User: The target is the type III secretion chaperone SycN from Pseudoalteromonas: MTDWLESSLDGFLAKLGLPMQPWQSSPHLSLQFDGDITCEISVLDSQLMVSFLTPIVLSSQTQVLAYLTKMNPIHFQKGQFFRYHWYQNQAIVQLNLAHEEVTEIALEQAFTALLNESQTIKAL

The starting nanobody, numbered sequentially along its chain, is: EVQLVESGGGQVETGGSLRLSCQASGSISDFALMAWFRQRPGKEREFVATIWIGSGHTTYGSSVKGRFTISRDNAKSTVYLQMNSLKPEDTAVYYCYALKLSSSSWGQGTQVTVSS

In silico complex, binder last:
Amino acid sequence: MTDWLESSLDGFLAKLGLPMQPWQSSPHLSLQFDGDITCEISVLDSQLMVSFLTPIVLSSQTQVLAYLTKMNPIHFQKGQFFRYHWYQNQAIVQLNLAHEEVTEIALEQAFTALLNESQTIKAL
Amino acid sequence: EVQLVESGGGQVETGGSLRLSCQASGSISDFALMAWFRQRPGKEREFVATIWIGSGHTTYGSSVKGRFTISRDNAKSTVYLQMNSLKPEDTAVYYCYALKLSSSSWGQGTQVTVSS
Repeated sequence: MTDWLESSLDGFLAKLGLPMQPWQSSPHLSLQFDGDITCEISVLDSQLMVSFLTPIVLSSQTQVLAYLTKMNPIHFQKGQFFRYHWYQNQAIVQLNLAHEEVTEIALEQAFTALLNESQTIKAL
Repeated sequence: EVQLVESGGGQVETGGSLRLSCQASGSISDFALMAWFRQRPGKEREFVATIWIGSGHTTYGSSVKGRFTISRDNAKSTVYLQMNSLKPEDTAVYYCYALKLSSSSWGQGTQVTVSS
């Protein structure tokens, strides 16, 4: 893990009001928002993985499952695309960034894209 | 809890402009980001625009990019959505959203109607 990667991550965390993270010894961070959305950030060997997990009430699960199936990123040709998963009554939306692509702006963009998609899912 | 109040909605002709305002009951400098969403008749709520309060970085939904501009005035605790070149498809209730990591807030919505 490089100094610029840690610096970009910690600069982004500061925008969220969070302290620096010891990324080399703890390369995973989980954040929960009031409103039940969880953001997970994992530093993997070659990629940064950012996931939003949204709990889905029983009455909405059929609509959300249909949405996730429809939105699977087959043949996505441009930019960032989401991977969609379902686990234990949660819709999961995920983006990966190569380490060399990680900047504070790229993290803001990824977070914003995931937040917006999770809010769409929550409103179904 | 911070309250958000949208204003500036109304009726306008195709090609016209409106500016929406979202006033927070407290300082917006405490939020990570603020955003506009909309719900068109018979459609799901969709993303319109986001501004990161600290950096000022903005993003836009593809259907509004180039026509809408999000901005902020920290002194007035207000976020704006300038909507230009309006189309009938922009007819919706527009909602303000603010994210603070410990909580989030939505406004009540403001109706925008764009006539042919």

Advisor: All structures and effects here come from a model's assessment of the predicted interface, without experimental confirmation.

User: The first round changes binder alanine 32 to aspartate, leucine 33 to serine and serine 102 to phenylalanine. What happens?

Advisor: Predicted affinity is far lower, so the start remains the working design. Ala32 originally rests on target Leu16, and Leu33 on target Phe111 and Leu115. The variant has no reliable placement, possibly because polar side chains suit this greasy patch poorly.

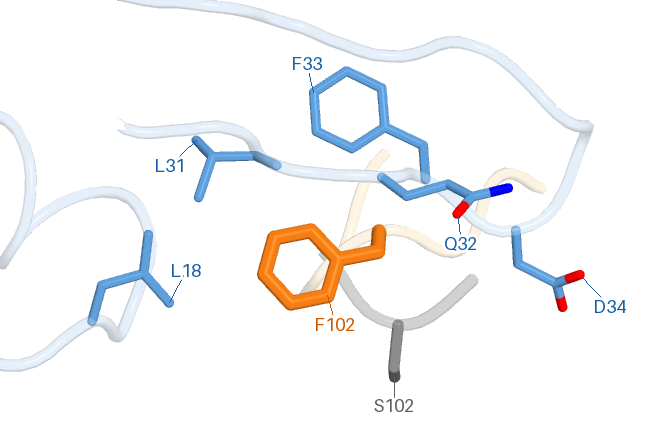
Serine 102 to phenylalanine, overlaid on the earlier pose near target Leu18 and Phe33, with the old side chain gray, the new orange and target residues blue. These views use one predicted model apiece and draw its polar contacts as dashes; only those that persist from model to model count as bonds in the text.

User: What about isoleucine 53 to threonine, histidine 57 to serine and serine 103 to glycine?

Advisor: Predicted binding is essentially unchanged, and the working design stays. Ser57 only grazes target Ile105, where histidine packed, while positions 53 and 103 make no steady contact before or after.

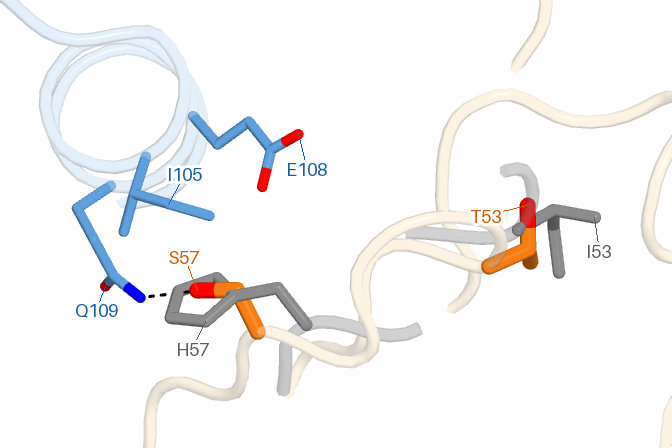
Histidine 57 to serine and isoleucine 53 to threonine, with target Ile105 and Glu108.

User: And alanine 32 to threonine with serine 103 to glycine?

Advisor: Predicted binding is improved, and both mutations are kept. Thr32 merely brushes target Lys15 and Leu16, and Gly103 target Asp34. The benefit may be indirect: binder Tyr97 gains packing on target Leu115 and the binder's Arg45 backbone bonds to target Thr120, although binder Leu101 leaves target Phe33.

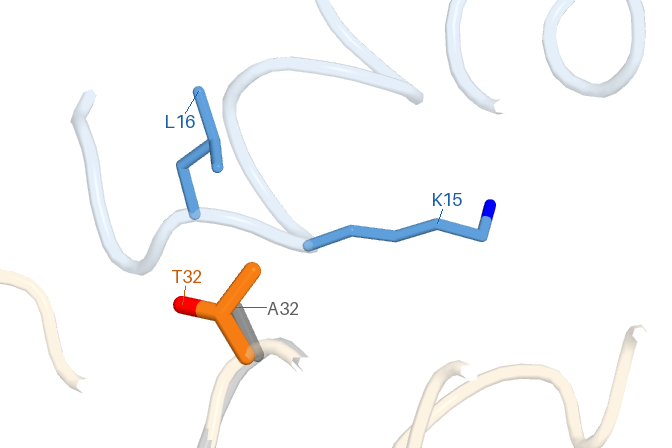
Alanine 32 to threonine, with target Lys15 and Leu16.

User: Leucine 99 to phenylalanine, leucine 101 to threonine and serine 104 to proline?

Advisor: This is expected to be a far weaker binder and is dropped. The leucines covered target Phe33, Phe111 and Leu18, and Ser104 hydrogen-bonded to target Asp34. The new contacts are uncertain, but proline cannot donate that bond.

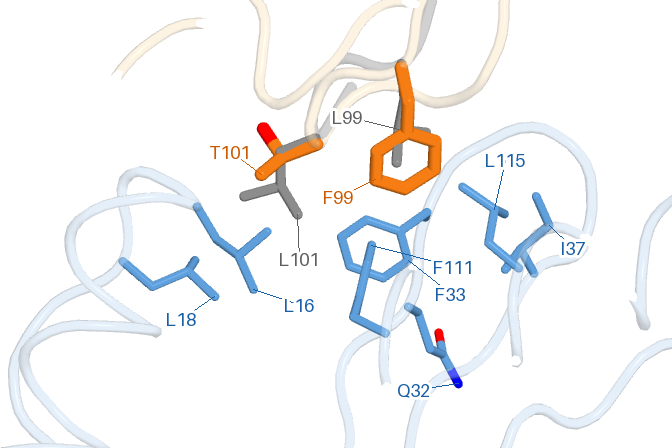
Leucine 99 to phenylalanine and leucine 101 to threonine, with target Leu18, Phe33 and Phe111.

User: How about threonine 50 to proline with histidine 57 to threonine?

Advisor: Predicted affinity is lower, so the working design stands. Pro50 still meets target Thr112 and Thr57 still bonds to target Glu108, but histidine's packing disappears. Binder Leu33 also loses target Phe111, suggesting a looser fit.

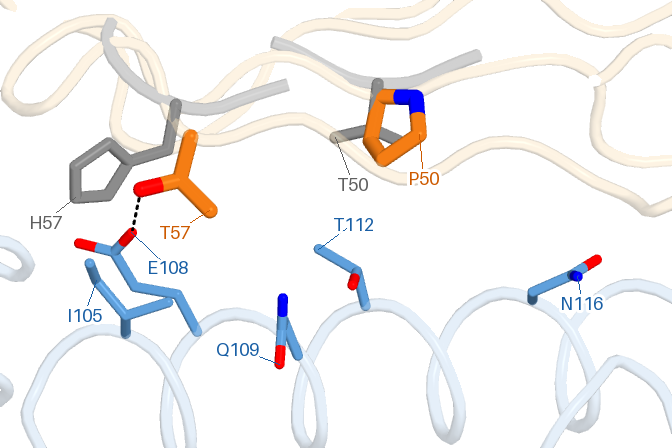
Histidine 57 to threonine and threonine 50 to proline, with target Glu108 and Thr112.

User: Tryptophan 52 to lysine, threonine 59 to asparagine and serine 104 to histidine?

Advisor: These are expected to reduce affinity sharply and are discarded. Trp52 spanned target Phe12, Lys15, Leu16, Glu108 and Phe111. No dependable pose emerges, and a charged lysine probably cannot replace that broad ring, though the other mutations may contribute.

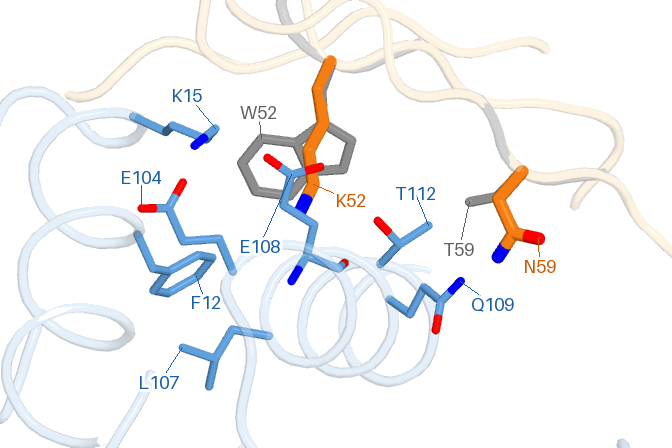
Tryptophan 52 to lysine and threonine 59 to asparagine, overlaid on the earlier pose near target Phe12 and Thr112.

User: What follows from threonine 32 to leucine, glycine 54 to serine and serine 104 to glycine?

Advisor: Predicted binding is greatly reduced, the placement is uncertain, and nothing is kept. Positions 32 and 54 had little or no contact, so losing the Ser104 bond to target Asp34 is one plausible cause.

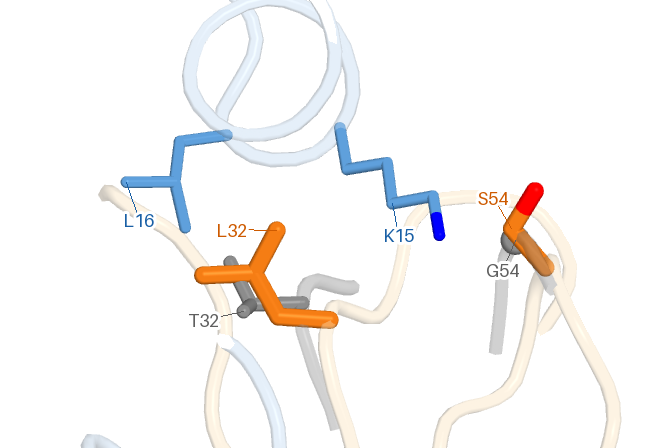
Threonine 32 to leucine and glycine 54 to serine, with target Lys15 and Leu16.

User: Serine 55 to asparagine, histidine 57 to lysine and serine 104 to histidine?

Advisor: Predicted affinity is far lower, and the working design holds. Ser55 and His57 hydrogen-bonded to target Glu108, and Ser104 to target Asp34. The variant cannot be placed reliably, perhaps because longer side chains misalign those bonds.

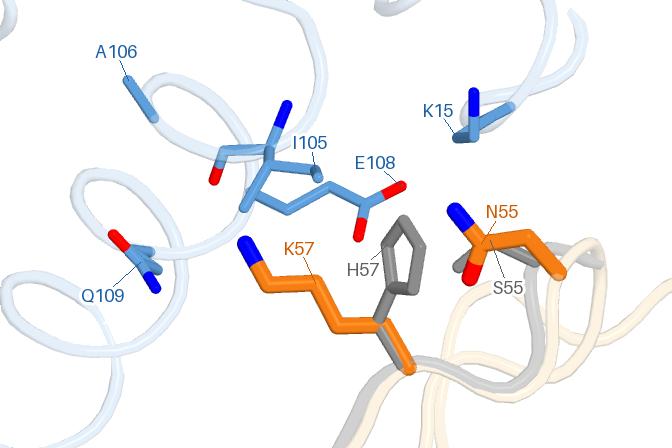
Serine 55 to asparagine and histidine 57 to lysine, overlaid on the earlier pose near target Ile105 and Glu108.

User: And threonine 32 to alanine, leucine 99 to phenylalanine and leucine 101 to methionine?

Advisor: This is expected to be a stronger binder and becomes the working design. Phe99 keeps target Phe33 and Phe111 and adds Leu115, while Met101 trades target Leu18 for Leu16 and Phe33. Together they may fill the hydrophobic patch better. Phe99 also appeared in the fourth round, so its companions there probably drove that loss.

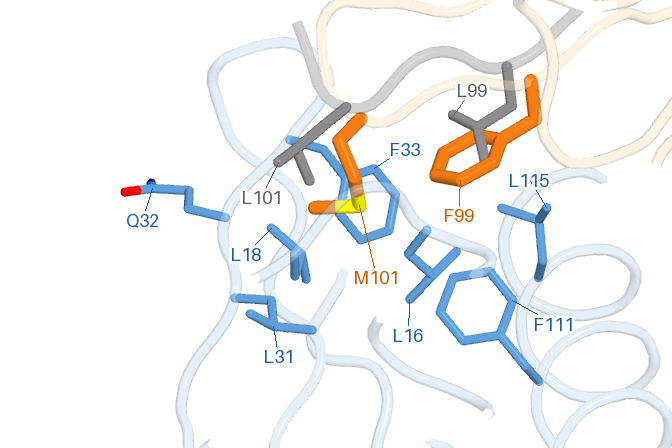
Leucine 101 to methionine and leucine 99 to phenylalanine, with target Leu16, Phe33 and Phe111.

User: Tyrosine 97 to alanine with methionine 101 to tryptophan?

Advisor: Predicted binding is sharply reduced, so neither stays. Alanine removes a side chain that lay on target Leu115 and bonded to Gln119, and tryptophan may crowd methionine's spot by target Leu16 and Phe33. No trustworthy pose confirms this.

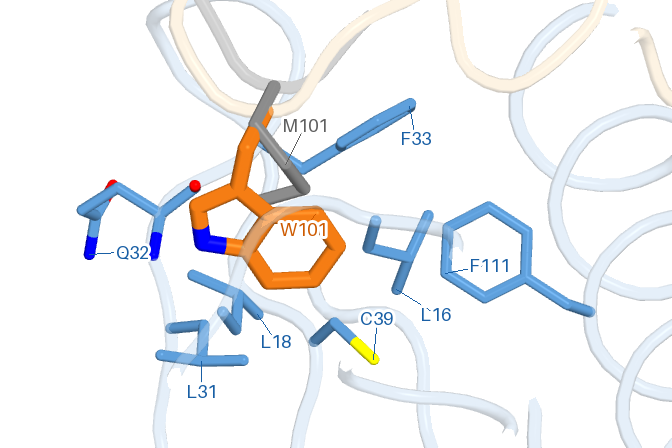
Methionine 101 to tryptophan, with target Leu16 and Phe33.

User: What about leucine 33 to phenylalanine, histidine 57 to threonine and threonine 59 to serine?

Advisor: Predicted affinity is about the same, and none is adopted. Binder Phe33 adds target Phe111 and Thr112 to leucine's contact with Leu115. Possibly offsetting this, position 57 leaves target Ile105, and binder Trp52 swaps its hydrogen bond to target Thr112 for packing.

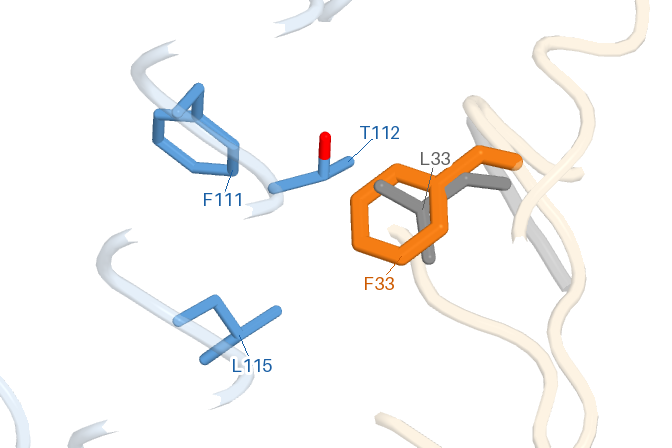
Leucine 33 to phenylalanine, with target Phe111, Thr112 and Leu115.

User: Serine 55 to glutamine, histidine 57 to tyrosine and serine 104 to tryptophan?

Advisor: The variant is expected to be a much weaker binder and is set aside. Its pose is unresolved, but added bulk again may disrupt the bonds to target Glu108 and Asp34.

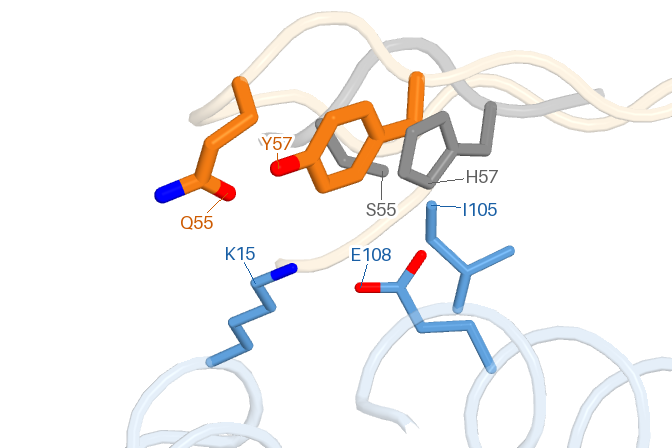
Serine 55 to glutamine and histidine 57 to tyrosine, with target Ile105 and Glu108.

User: Leucine 33 to phenylalanine, threonine 50 to proline and histidine 57 to threonine?

Advisor: These are expected to enhance affinity, and all join the working design. Binder Phe33 again reaches target Phe111, Thr112 and Leu115. Pro50 stays on target Thr112 but gives up a bond to Asn116, while Thr57 holds target Glu108 and adds Gln109. Each mutation appeared earlier without a gain, so the benefit seems to depend on the combination.

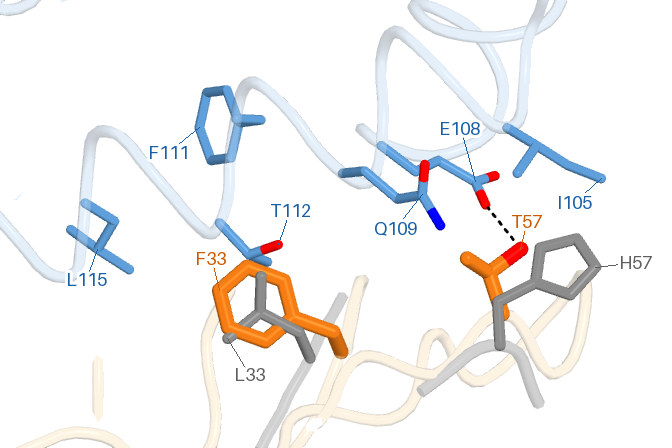
Leucine 33 to phenylalanine and histidine 57 to threonine, with target Glu108, Phe111 and Leu115.

User: How about serine 55 to aspartate, phenylalanine 99 to isoleucine and glycine 103 to serine?

Advisor: Predicted affinity is far lower, so these are dropped. The binder shifts, and Asp55 forms a salt bridge with target Lys15 in place of serine's bond to Glu108, which may repel it. Ile99 keeps target Phe33 but loses Phe111.

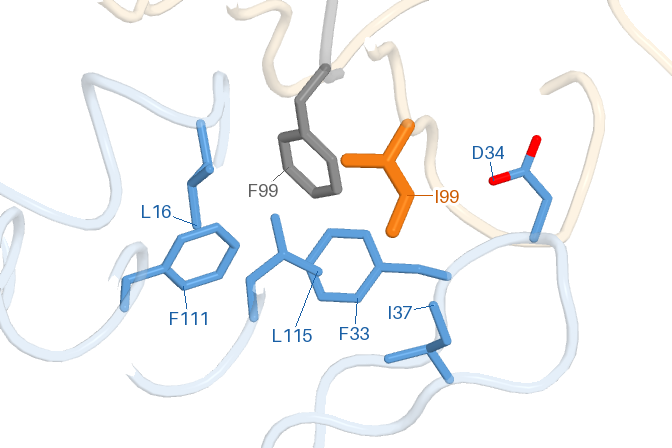
Phenylalanine 99 to isoleucine, with target Phe33 and Phe111.

User: Binder phenylalanine 33 to serine with methionine 101 to valine?

Advisor: Predicted binding is greatly reduced, and neither is kept. No clear pose forms, plausibly because the shorter side chains cannot cover target Phe111, Leu115, Leu16 and Phe33 as the old ones did.

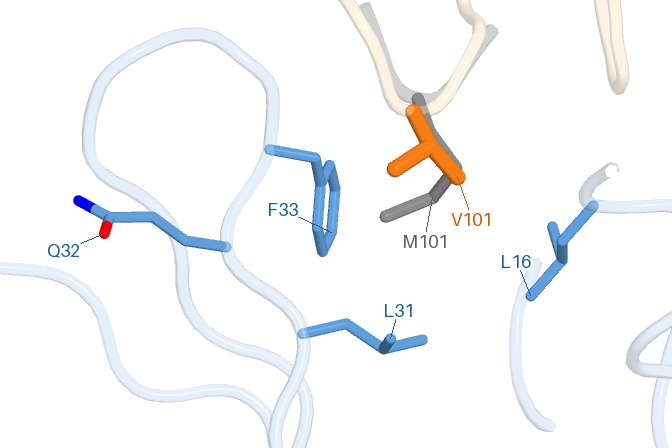
Methionine 101 to valine, with target Leu16 and Phe33.

User: Glycine 54 to proline with threonine 57 to tryptophan?

Advisor: The pair is expected to reduce affinity steeply and is discarded. Pro54 presses on target Lys15, and Trp57 on target Ile105, Gln109 and Thr112. However, binder positions 52 and 57 lose their hydrogen bonds to target Glu108, which the added packing apparently cannot repay.

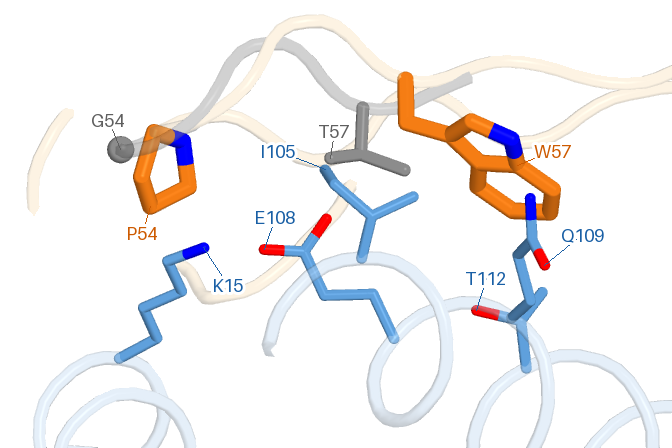
Threonine 57 to tryptophan and glycine 54 to proline, with target Lys15, Ile105 and Glu108.

User: And binder phenylalanine 33 to valine, threonine 58 to aspartate and phenylalanine 99 to methionine?

Advisor: Predicted affinity is much lower, leaving the working design in place. Both rings lay against target Phe111, whereas Thr58 only skimmed target Gln109. Lost aromatic packing is a likely cause, though the new contacts are unknown.

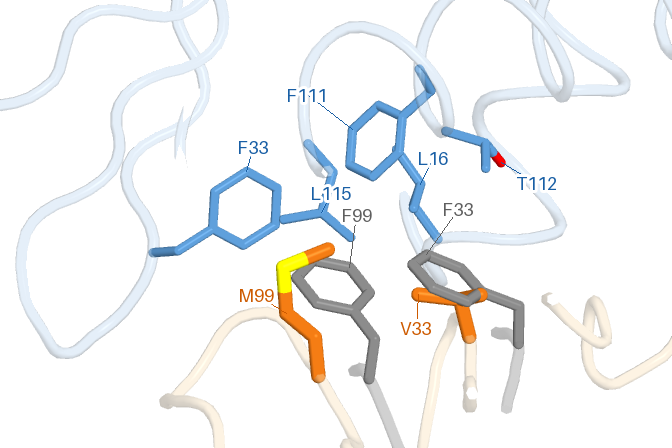
Phenylalanine 99 to methionine and phenylalanine 33 to valine, with target Phe33, Phe111 and Leu115.

User: Which design comes out best?

Advisor: The thirteenth round's design, with far higher predicted affinity than the start: EVQLVESGGGQVETGGSLRLSCQASGSISDFAFMAWFRQRPGKEREFVAPIWIGSGTTTYGSSVKGRFTISRDNAKSTVYLQMNSLKPEDTAVYYCYAFKMSGSSWGQGTQVTVSS

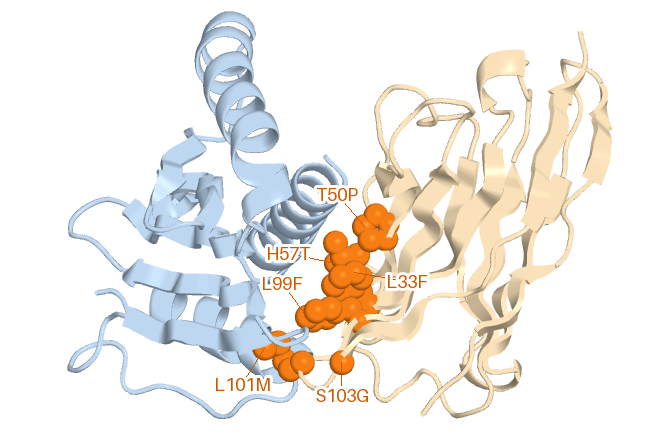
The final complex, with the target pale blue, the binder pale orange and side chains differing from the start as orange spheres.

User: What does this target want from a binder?

Advisor: The predictions favor a large hydrophobic center: binder Trp52 across target Phe12, Leu16 and Phe111, binder Phe33 on target Phe111 and Leu115, and binder Phe99 and Met101 against target Phe33. Binder Tyr97 adds packing, and Pro50 is favored in combination with Phe33 and Thr57.

Around that center they favor small hydroxyl side chains, with binder Ser55 and Thr57 bonding to target Glu108, and binder Ser104 to target Asp34. They disfavor shrinking the central residues or making them polar, putting bulk or negative charge beside target Glu108, and replacing binder Ser104. Because every round combines mutations, these preferences for individual positions remain inferences.